# Reading the interface of a minibinder, substitution by substitution

We begin with a 63-residue minibinder that lays two helices across the strands and loops of its target, an Activator of Hsp90 ATPase homologue 1/2-like C-terminal domain-containing protein. All the structures and binding effects we discuss are computed predictions, not laboratory measurements.

The target sequence: MAEFRDSIEIEAPPQAVFEYLTTNEGMTAWMGQYADLDPVPGGRFTVDIAGYPVRGEYLAVEPFRRVVVSWGFAGSDELPAGASRVEFLLTPIAGGTRVDLRHVNLPEPEVRGHEYGWAHFMPRLAIAGAGGDAGPDRWQPLTD

The starting design: NDERRRELLKDVITQLGQAIRAFRIYVRAVKNGGAPDEIRETFEVFLRQLREFIKAIREFLAQ

Predicted complex (target, then binder):
């Protein structure tokens, strides 16, 4: 099992950034085309990303500070629904919020694809979280 | 006008790829004997992506 980390800075307070991790409209502003979210511990985490059915639960929802979800794909043998964990840590900084991402319990075959995906989505979170328009999302997975 | 047509064509190509991916995931869930909820959820993803693809085509053809 492997771990991925990334960090961005967003020109917005943590209260604003938190909305983009916990609301349907906020989520699809930067990641995916459909979300059905229940942001309480044990609540549903459902996002459709470029045809992938991402499924899991919120594991922690600490207002304006930390969101943890379980993460996997409905119908996947390699990474079943809820089989990995994504943590977002929000730290107030001068001029905004630092967001630290950790994605842990990734099976090795899933690592490169998720690194590629997060490299695309995290800059979009920075734009949307600051009140900008990240634009249409044309992300596609790496081709073989 | 030409820029808009090119952007709409990019949207069509993207939505097609995403719909095909969603369909393949659904078929795999059926083929592997997935749980009924899993089969339903993957099919619903496909249907949502198919609708987005149809919208993209309609927008492109309207230009």
């Amino acid at each position: 099992m492997a771990e991925f980390r990334d960090s961005i800075e967003i020109e917005a307070p943590p209260q604003a950034v938190f909305e983009y991790l916990t609301t349907n409209e906020g989520m699809t502003a930067w990641m995916g085309q459909y979300a059905d979210l229940d942001p309480v511990p044990g609540g549903r985490f459902t996002v459709d990303i470029a045809g992938y059915p991402v499924r899991g639960e919120y594991l922690a929802v600490e207002p304006f500070r930390r969101v943890v979800v379980s993460w996997g794909f409905a119908g996947s043998d390699e990474l079943p629904a809820g089989a990995s964990r994504v943590e977002f840590l929000l730290t107030p900084i001068a001029g905004g919020t630092r967001v630290d991402l950790r994605h842990v319990n990734l099976p090795e075959p899933e690592v490169r694809g998720h690194e590629y995906g997060w490299a695309h989505f995290m800059p979009r979170l920075a734009i949307a979280g600051a009140g900008g328009d990240a634009g249409p999302d044309r992300w596609q997975p790496l081709t073989d | 006008n030409d820029e808009r047509r090119r952007e709409l064509l990019k949207d069509v190509i993207t939505q097609l790829g995403q719909a095909i991916r969603a369909f393949r995931i659904y078929v795999r869930a059926v083929k592997n004997g997935g749980a009924p909820d899993e089969i339903r959820e993957t099919f619903e993803v496909f249907l949502r992506q198919l609708r987005e693809f149809i919208k993209a085509i309609r927008e492109f053809l309207a230009q």

Along the binder's first helix, Glu7, Lys10, Asp11 and Thr14 gather around the target's Arg138. Further on, binder residues Gln18, Arg21, Ala22 and Ile25 cover the target's stretch from Ala50 to Pro53.

From the second helix, Val45 rests against the target's Asp48, Gly51 and Pro53. The binder's Glu41 and Arg48 form salt bridges with the target's Arg55 and Asp48, respectively, while its Glu38 and Thr42 meet the target loop around Ala74.

At each step we compare a variant with the best design so far, the incumbent.

## Step 1: E41D and R48V

For this variant, binding to the target probably deteriorates. In the incumbent, binder Glu41 pairs with target Arg55, and binder Arg48 with target Asp48. Aspartate has a shorter reach and valine has no charge, so both bridges may suffer. The variant cannot be placed reliably, however, and we cannot divide the blame.

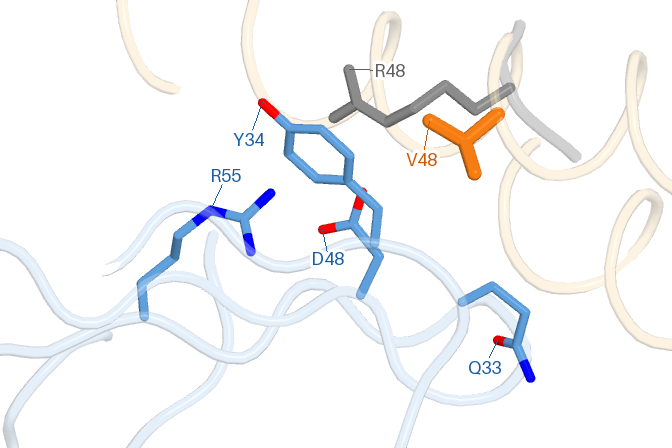
R48V, with the old side chain in gray, the new one in orange, and target residues Gln33, Tyr34, Asp48 and Arg55 in blue. These views use one predicted model apiece and draw its polar contacts as dashes; the text follows the consensus of the predictions, so the two can differ.

## Step 2: R48K

With R48K in place, predicted binding falls. Besides its salt bridge, the binder's Arg48 lies against the target's Tyr34, close to the like-charged Arg55. We have no dependable structure for the lysine variant, but charge alone seems insufficient. Arginine's flat guanidinium group may be better at serving an acid and an aromatic ring together.

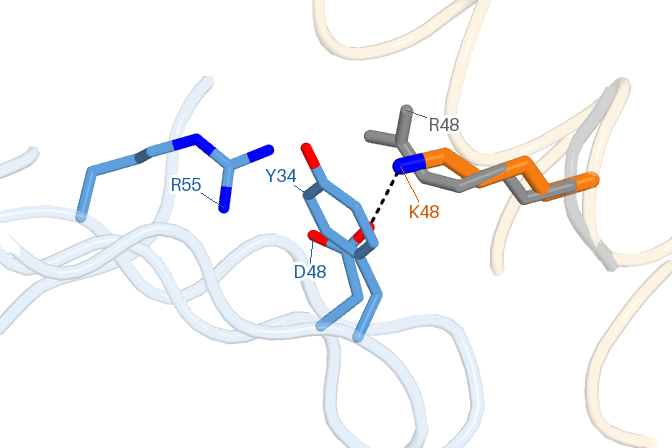
R48K beside the target's Tyr34, Asp48 and Arg55.

## Step 3: V45Q

In mutant V45Q, modelled binding is greatly diminished. The binder's Val45 fits against target Asp48, Gly51 and Pro53, whereas glutamine leaves the docking uncertain. Plausibly, a longer, polar side chain is hard to accommodate on a patch that a compact, nonpolar one covers neatly.

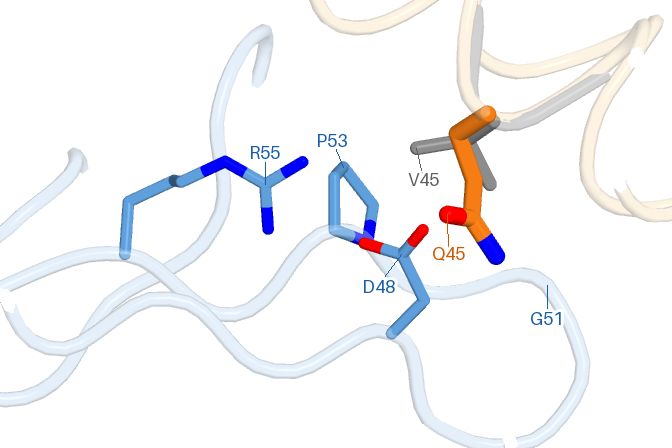
V45Q, laid onto the earlier design's pose, with target Asp48, Gly51, Pro53 and Arg55.

## Step 4: A29Y and V45Q

Of the incumbent and this variant, the better predicted binder is the incumbent, by far. The binder's Ala29 has no consistent partner on the target, and the valine covering target Gly51 and Pro53 is again gone. No trustworthy arrangement emerges. V45Q could account for the loss by itself, and the tyrosine does not rescue it.

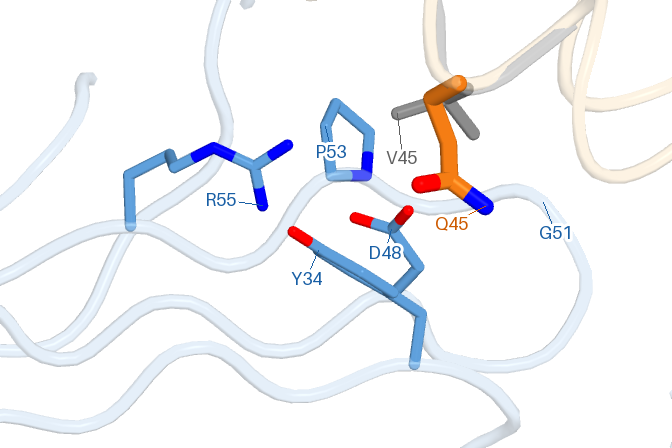
V45Q in the double variant, laid onto the earlier pose, with target Tyr34, Asp48, Gly51 and Pro53.

## Step 5: A22L

The binder with A22L is predicted to be much weaker than the incumbent. Its Ala22 sits directly against the target's Gly51, where the absence of a side chain lets a helix approach closely. Leucine's contacts cannot be assigned, but its bulk probably wedges the surfaces apart.

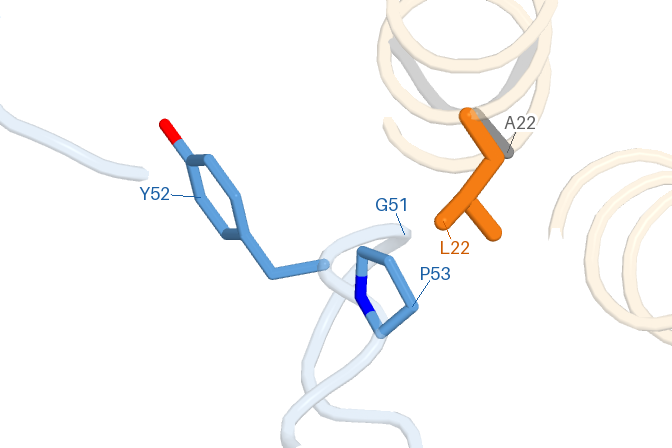
A22L, superimposed on the earlier pose, facing target Gly51, Tyr52 and Pro53.

## Step 6: N32K and G34S

For this pair of substitutions, binding probably improves. The binder's Asn32 only grazes the target's Asp77. Lys32 forms a salt bridge with it, lies along that loop and hydrogen-bonds to the backbone of target Gly75. In the binder's own loop, Ser34 brushes the same Gly75, where glycine had no lasting contact. Elsewhere, a backbone hydrogen bond between binder Thr14 and target Gln140 disappears.

The lysine offers the more visible explanation, but neither substitution is tested alone. Both pass into the new incumbent.

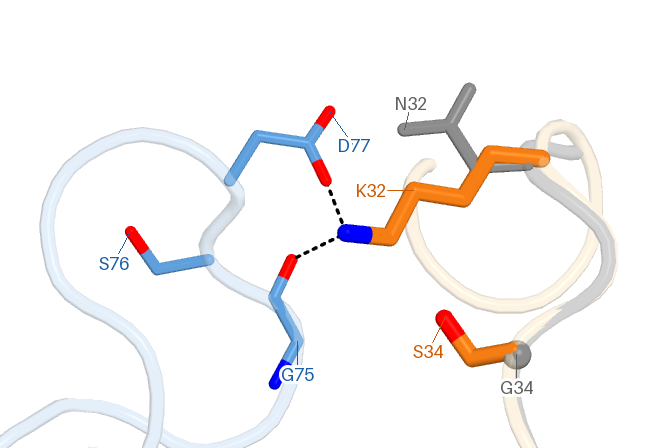
N32K and G34S by the target's Gly75, Ser76 and Asp77.

## Step 7: V45E

With V45E in place, computed binding falls steeply. Valine's fit against target Asp48, Gly51 and Pro53 gives way to an unsettled complex. Glutamate presumably shares glutamine's problem of length and polarity, and it would also bring a negative charge next to that aspartate.

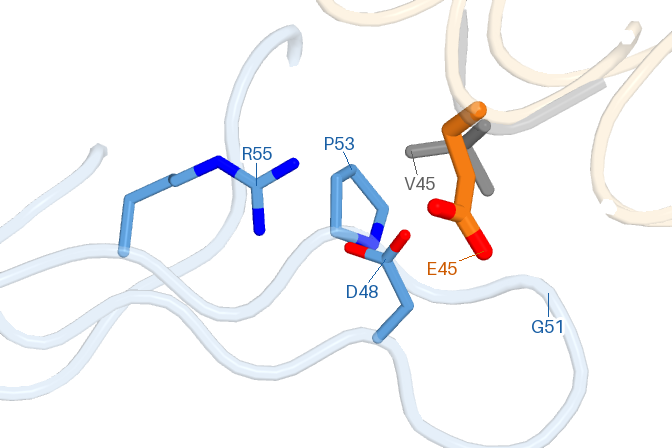
V45E, laid onto the earlier pose, with target Asp48, Gly51, Pro53 and Arg55.

## Step 8: D11L

Mutant D11L has diminished predicted binding. The binder's Asp11 makes a salt bridge with the target's Arg138, while leucine manages only a glancing touch. The lost charge pairing is the likely cost, even with binder Glu7 available to the same arginine.

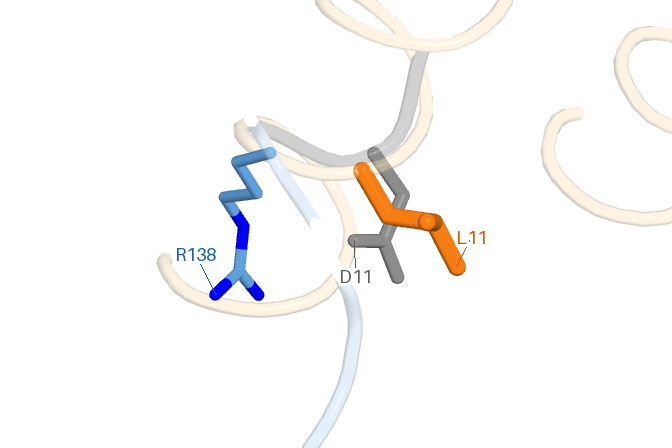
D11L next to the target's Arg138.

## Step 9: I13R and R48L

Between this variant and the incumbent, the prediction strongly prefers the incumbent. Leucine cannot reproduce the bridge from binder Arg48 to target Asp48. The binder's Ile13 makes no regular target contact, so arginine there might instead disturb the binder's own fold. Both ideas remain conjecture, since the changes come together and the variant's placement is unresolved.

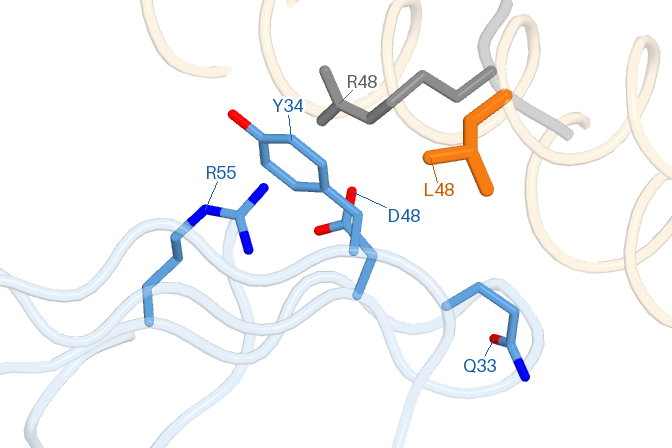
R48L among target residues Gln33, Tyr34, Asp48 and Arg55.

## Step 10: Q15K

The binder with Q15K is a stronger predicted hit, and it becomes the incumbent. Neither glutamine nor lysine at this first-helix position holds a steady contact with the target, and binder Glu38 stops resting against target Ala74. The contacts do not explain this gain.

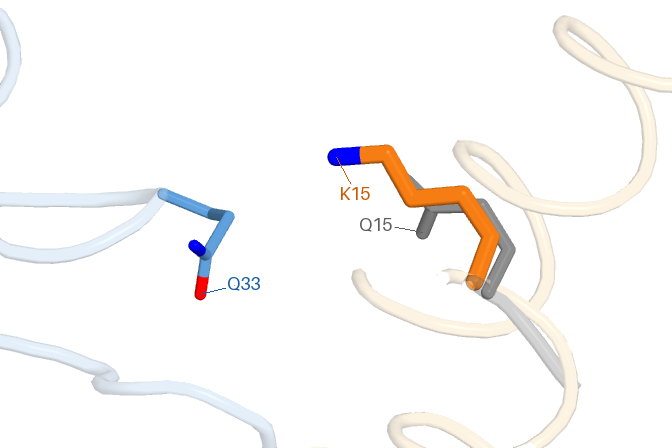
Q15K with the target's Gln33.

## Step 11: K10E and S34W

For this variant, binding probably deteriorates severely. In the incumbent, binder Lys10 lies against target Arg138, and binder Ser34 skims target Gly75. Afterwards there is no reliable docking to inspect. Tryptophan may crowd the loop, or glutamate may repel the binder's nearby Glu7 and Asp11, but we cannot separate the two.

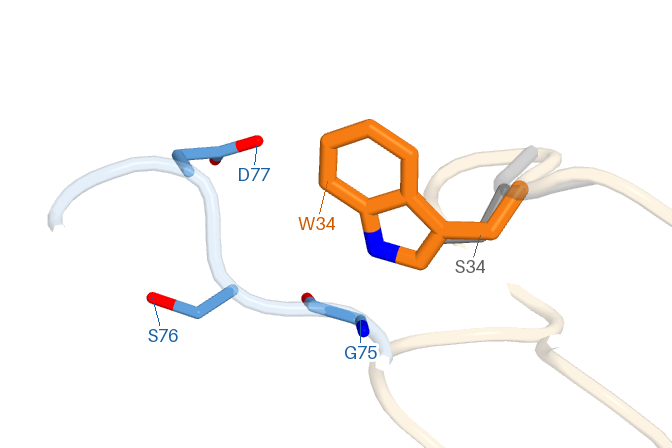
S34W near target Gly75, Ser76 and Asp77.

## Step 12: S34L

With S34L in place, expected binding falls. Leucine settles against the target's Gly75, which serine hardly reaches, so the added contact does not account for the result. Perhaps this binder loop simply prefers a small residue, which would also fit the tryptophan variant.

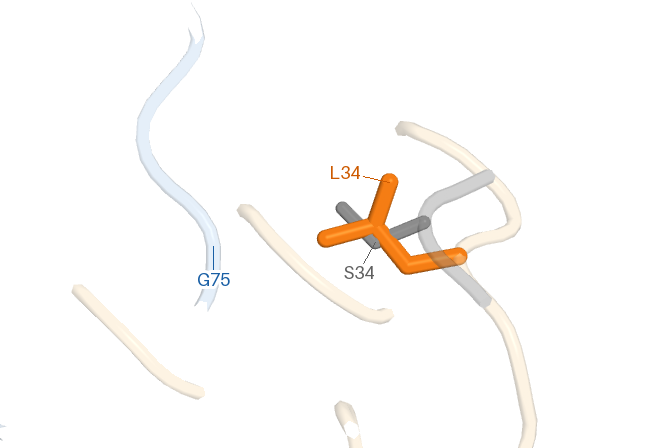
S34L beside the target's Gly75.

## Step 13: Q18Y

In mutant Q18Y, predicted binding is greatly enhanced. Gln18, midway along the binder's first helix, contacts only the target's Ala50. Tyr18 keeps that contact, extends to target Gln33, Trp139 and Gln140, and hydrogen-bonds to the backbone of target Asp137 and Trp139. Binder Glu41 also nestles against its salt-bridge partner, target Arg55.

Why might tyrosine suit this spot? Its rigid ring offers a broad packing surface while carrying a hydroxyl out to the loop's backbone. We take this variant forward as the incumbent.

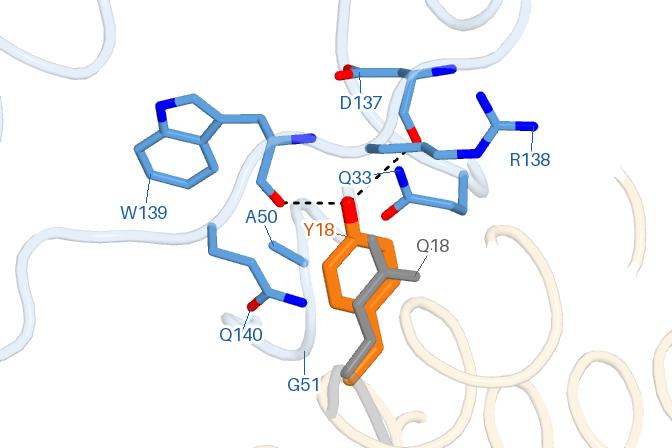
Q18Y with target Gln33, Ala50, Asp137, Trp139 and Gln140.

## Step 14: E38T

Of the incumbent and the E38T variant, neither is clearly the better predicted binder. Binder Glu38 lies against target Ala74 and Gly75 and hydrogen-bonds to the latter's backbone, whereas threonine scarcely reaches either. Packing also lapses between binder Lys32 and target Asp77, and between binder Thr42 and target Ala74. These contacts appear dispensable here, but without a gain we keep the glutamate.

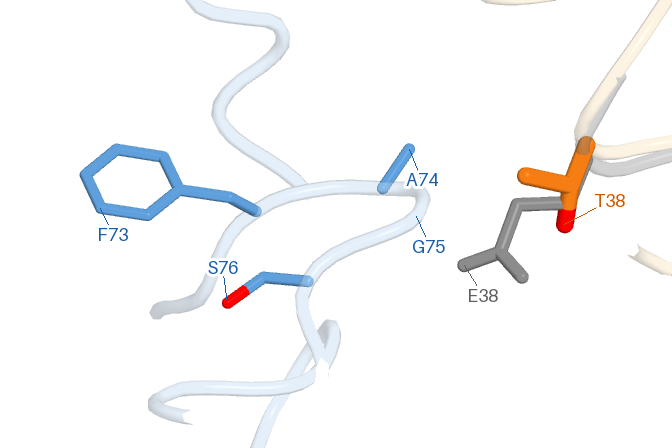
E38T alongside target Phe73, Ala74, Gly75 and Ser76.

## Step 15: V45K

The binder with V45K is a far weaker hit in the prediction. Lysine keeps valine's target neighbors, adds target Tyr52 and hydrogen-bonds to the backbone of target Gly51, which binder Arg21 now touches too. Meanwhile, binder Tyr18 loses its hydrogen bond to target Asp137. Fitting a long, charged chain here probably costs more than the new contacts repay.

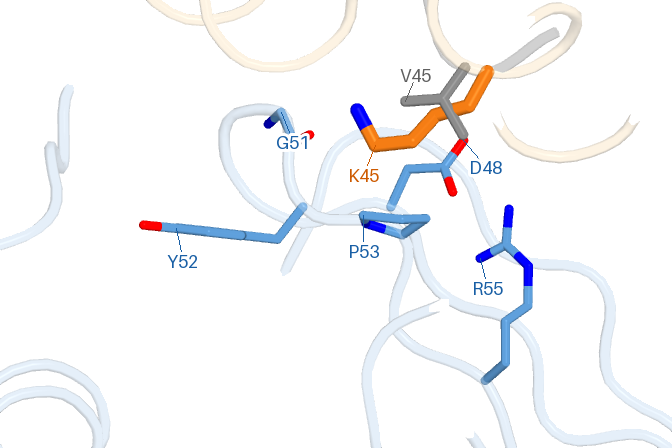
V45K with target Asp48, Gly51, Tyr52, Pro53 and Arg55.

## Step 16: K10L

For the K10L variant, binding probably persists about unchanged. Leucine leans on the target's Arg138 just as lysine does, suggesting that this contact relies on the hydrocarbon part of the side chain. The incumbent retains Lys10.

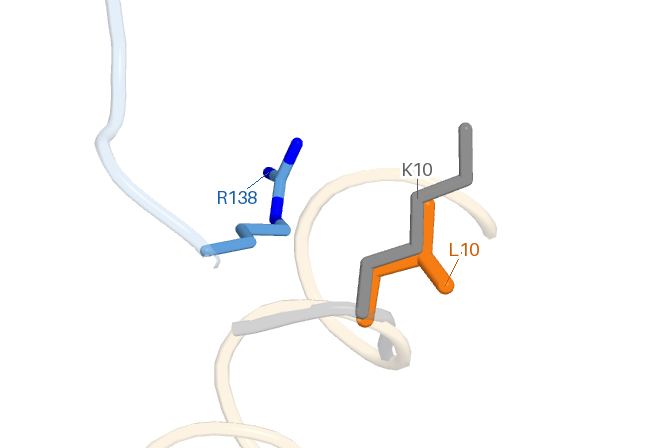
K10L against the target's Arg138.

## Step 17: V45E

With V45E placed in the present incumbent, modelled binding again falls sharply. The binder's Glu45 leaves valine's patch of target Asp48, Gly51 and Pro53 and turns up against target Ala60, suggesting a displaced binder. Binder Lys32 also loses its packing with target Asp77. Even a binder carrying Tyr18 seems unable to absorb this substitution.

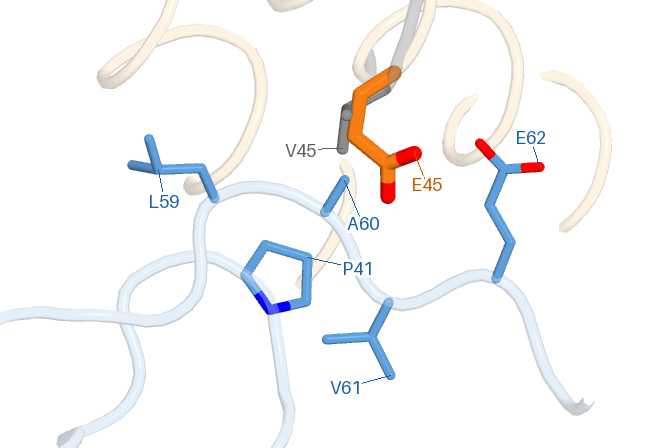
V45E, with the old binder laid onto the new pose, near target Pro41, Leu59, Ala60, Val61 and Glu62.

## Step 18: K10E and V45M

In this double mutant, predicted binding is diminished. Binder Glu10 still lies against target Arg138, Met45 adds target Tyr52 to valine's contacts, and binder Arg21 gains target Gly51. However, binder Ala22 loses that glycine, and binder Glu7 loses its salt bridge to target Arg138. Methionine may prop the interface open while glutamate unsettles the charge network, though neither effect is isolated. The incumbent stands.

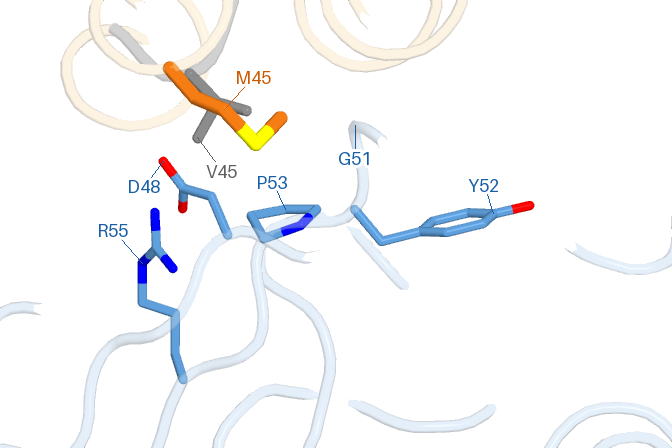
V45M with target Asp48, Gly51, Tyr52, Pro53 and Arg55.

## The design with Q15K, Q18Y, N32K and G34S

The best design overall is the incumbent from step 13, which is predicted to bind far better than the start, with a confidently modelled interface.

Its sequence: NDERRRELLKDVITKLGYAIRAFRIYVRAVKKGSAPDEIRETFEVFLRQLREFIKAIREFLAQ

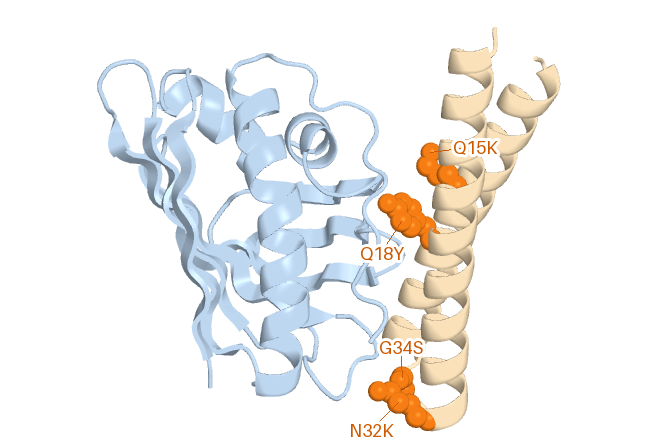
The whole final complex, with the target in pale blue, the binder in pale orange and the side chains that differ from the start as orange spheres.

So what does this target want? Around its Gly51 and Pro53, the predictions favor compact, nonpolar binder residues: alanine at position 22 and valine at 45. At binder position 18 they favor tyrosine, whose ring and hydroxyl span from target Ala50 to the loop holding Asp137 and Trp139.

Around that center, they favor complementary charges. Binder Asp11 meets target Arg138, and binder Arg48, preferred over lysine, meets target Asp48. Binder Lys32 and Glu41 pair with target Asp77 and Arg55, though their evidence comes from paired substitutions. The binder's Lys15 is favored for no visible reason, and its positions 10 and 38 allow some latitude.

The predictions argue against bulk at binder positions 22 and 34, longer or charged side chains at 45, and trading the salt bridges at 11 and 48 for hydrophobic residues.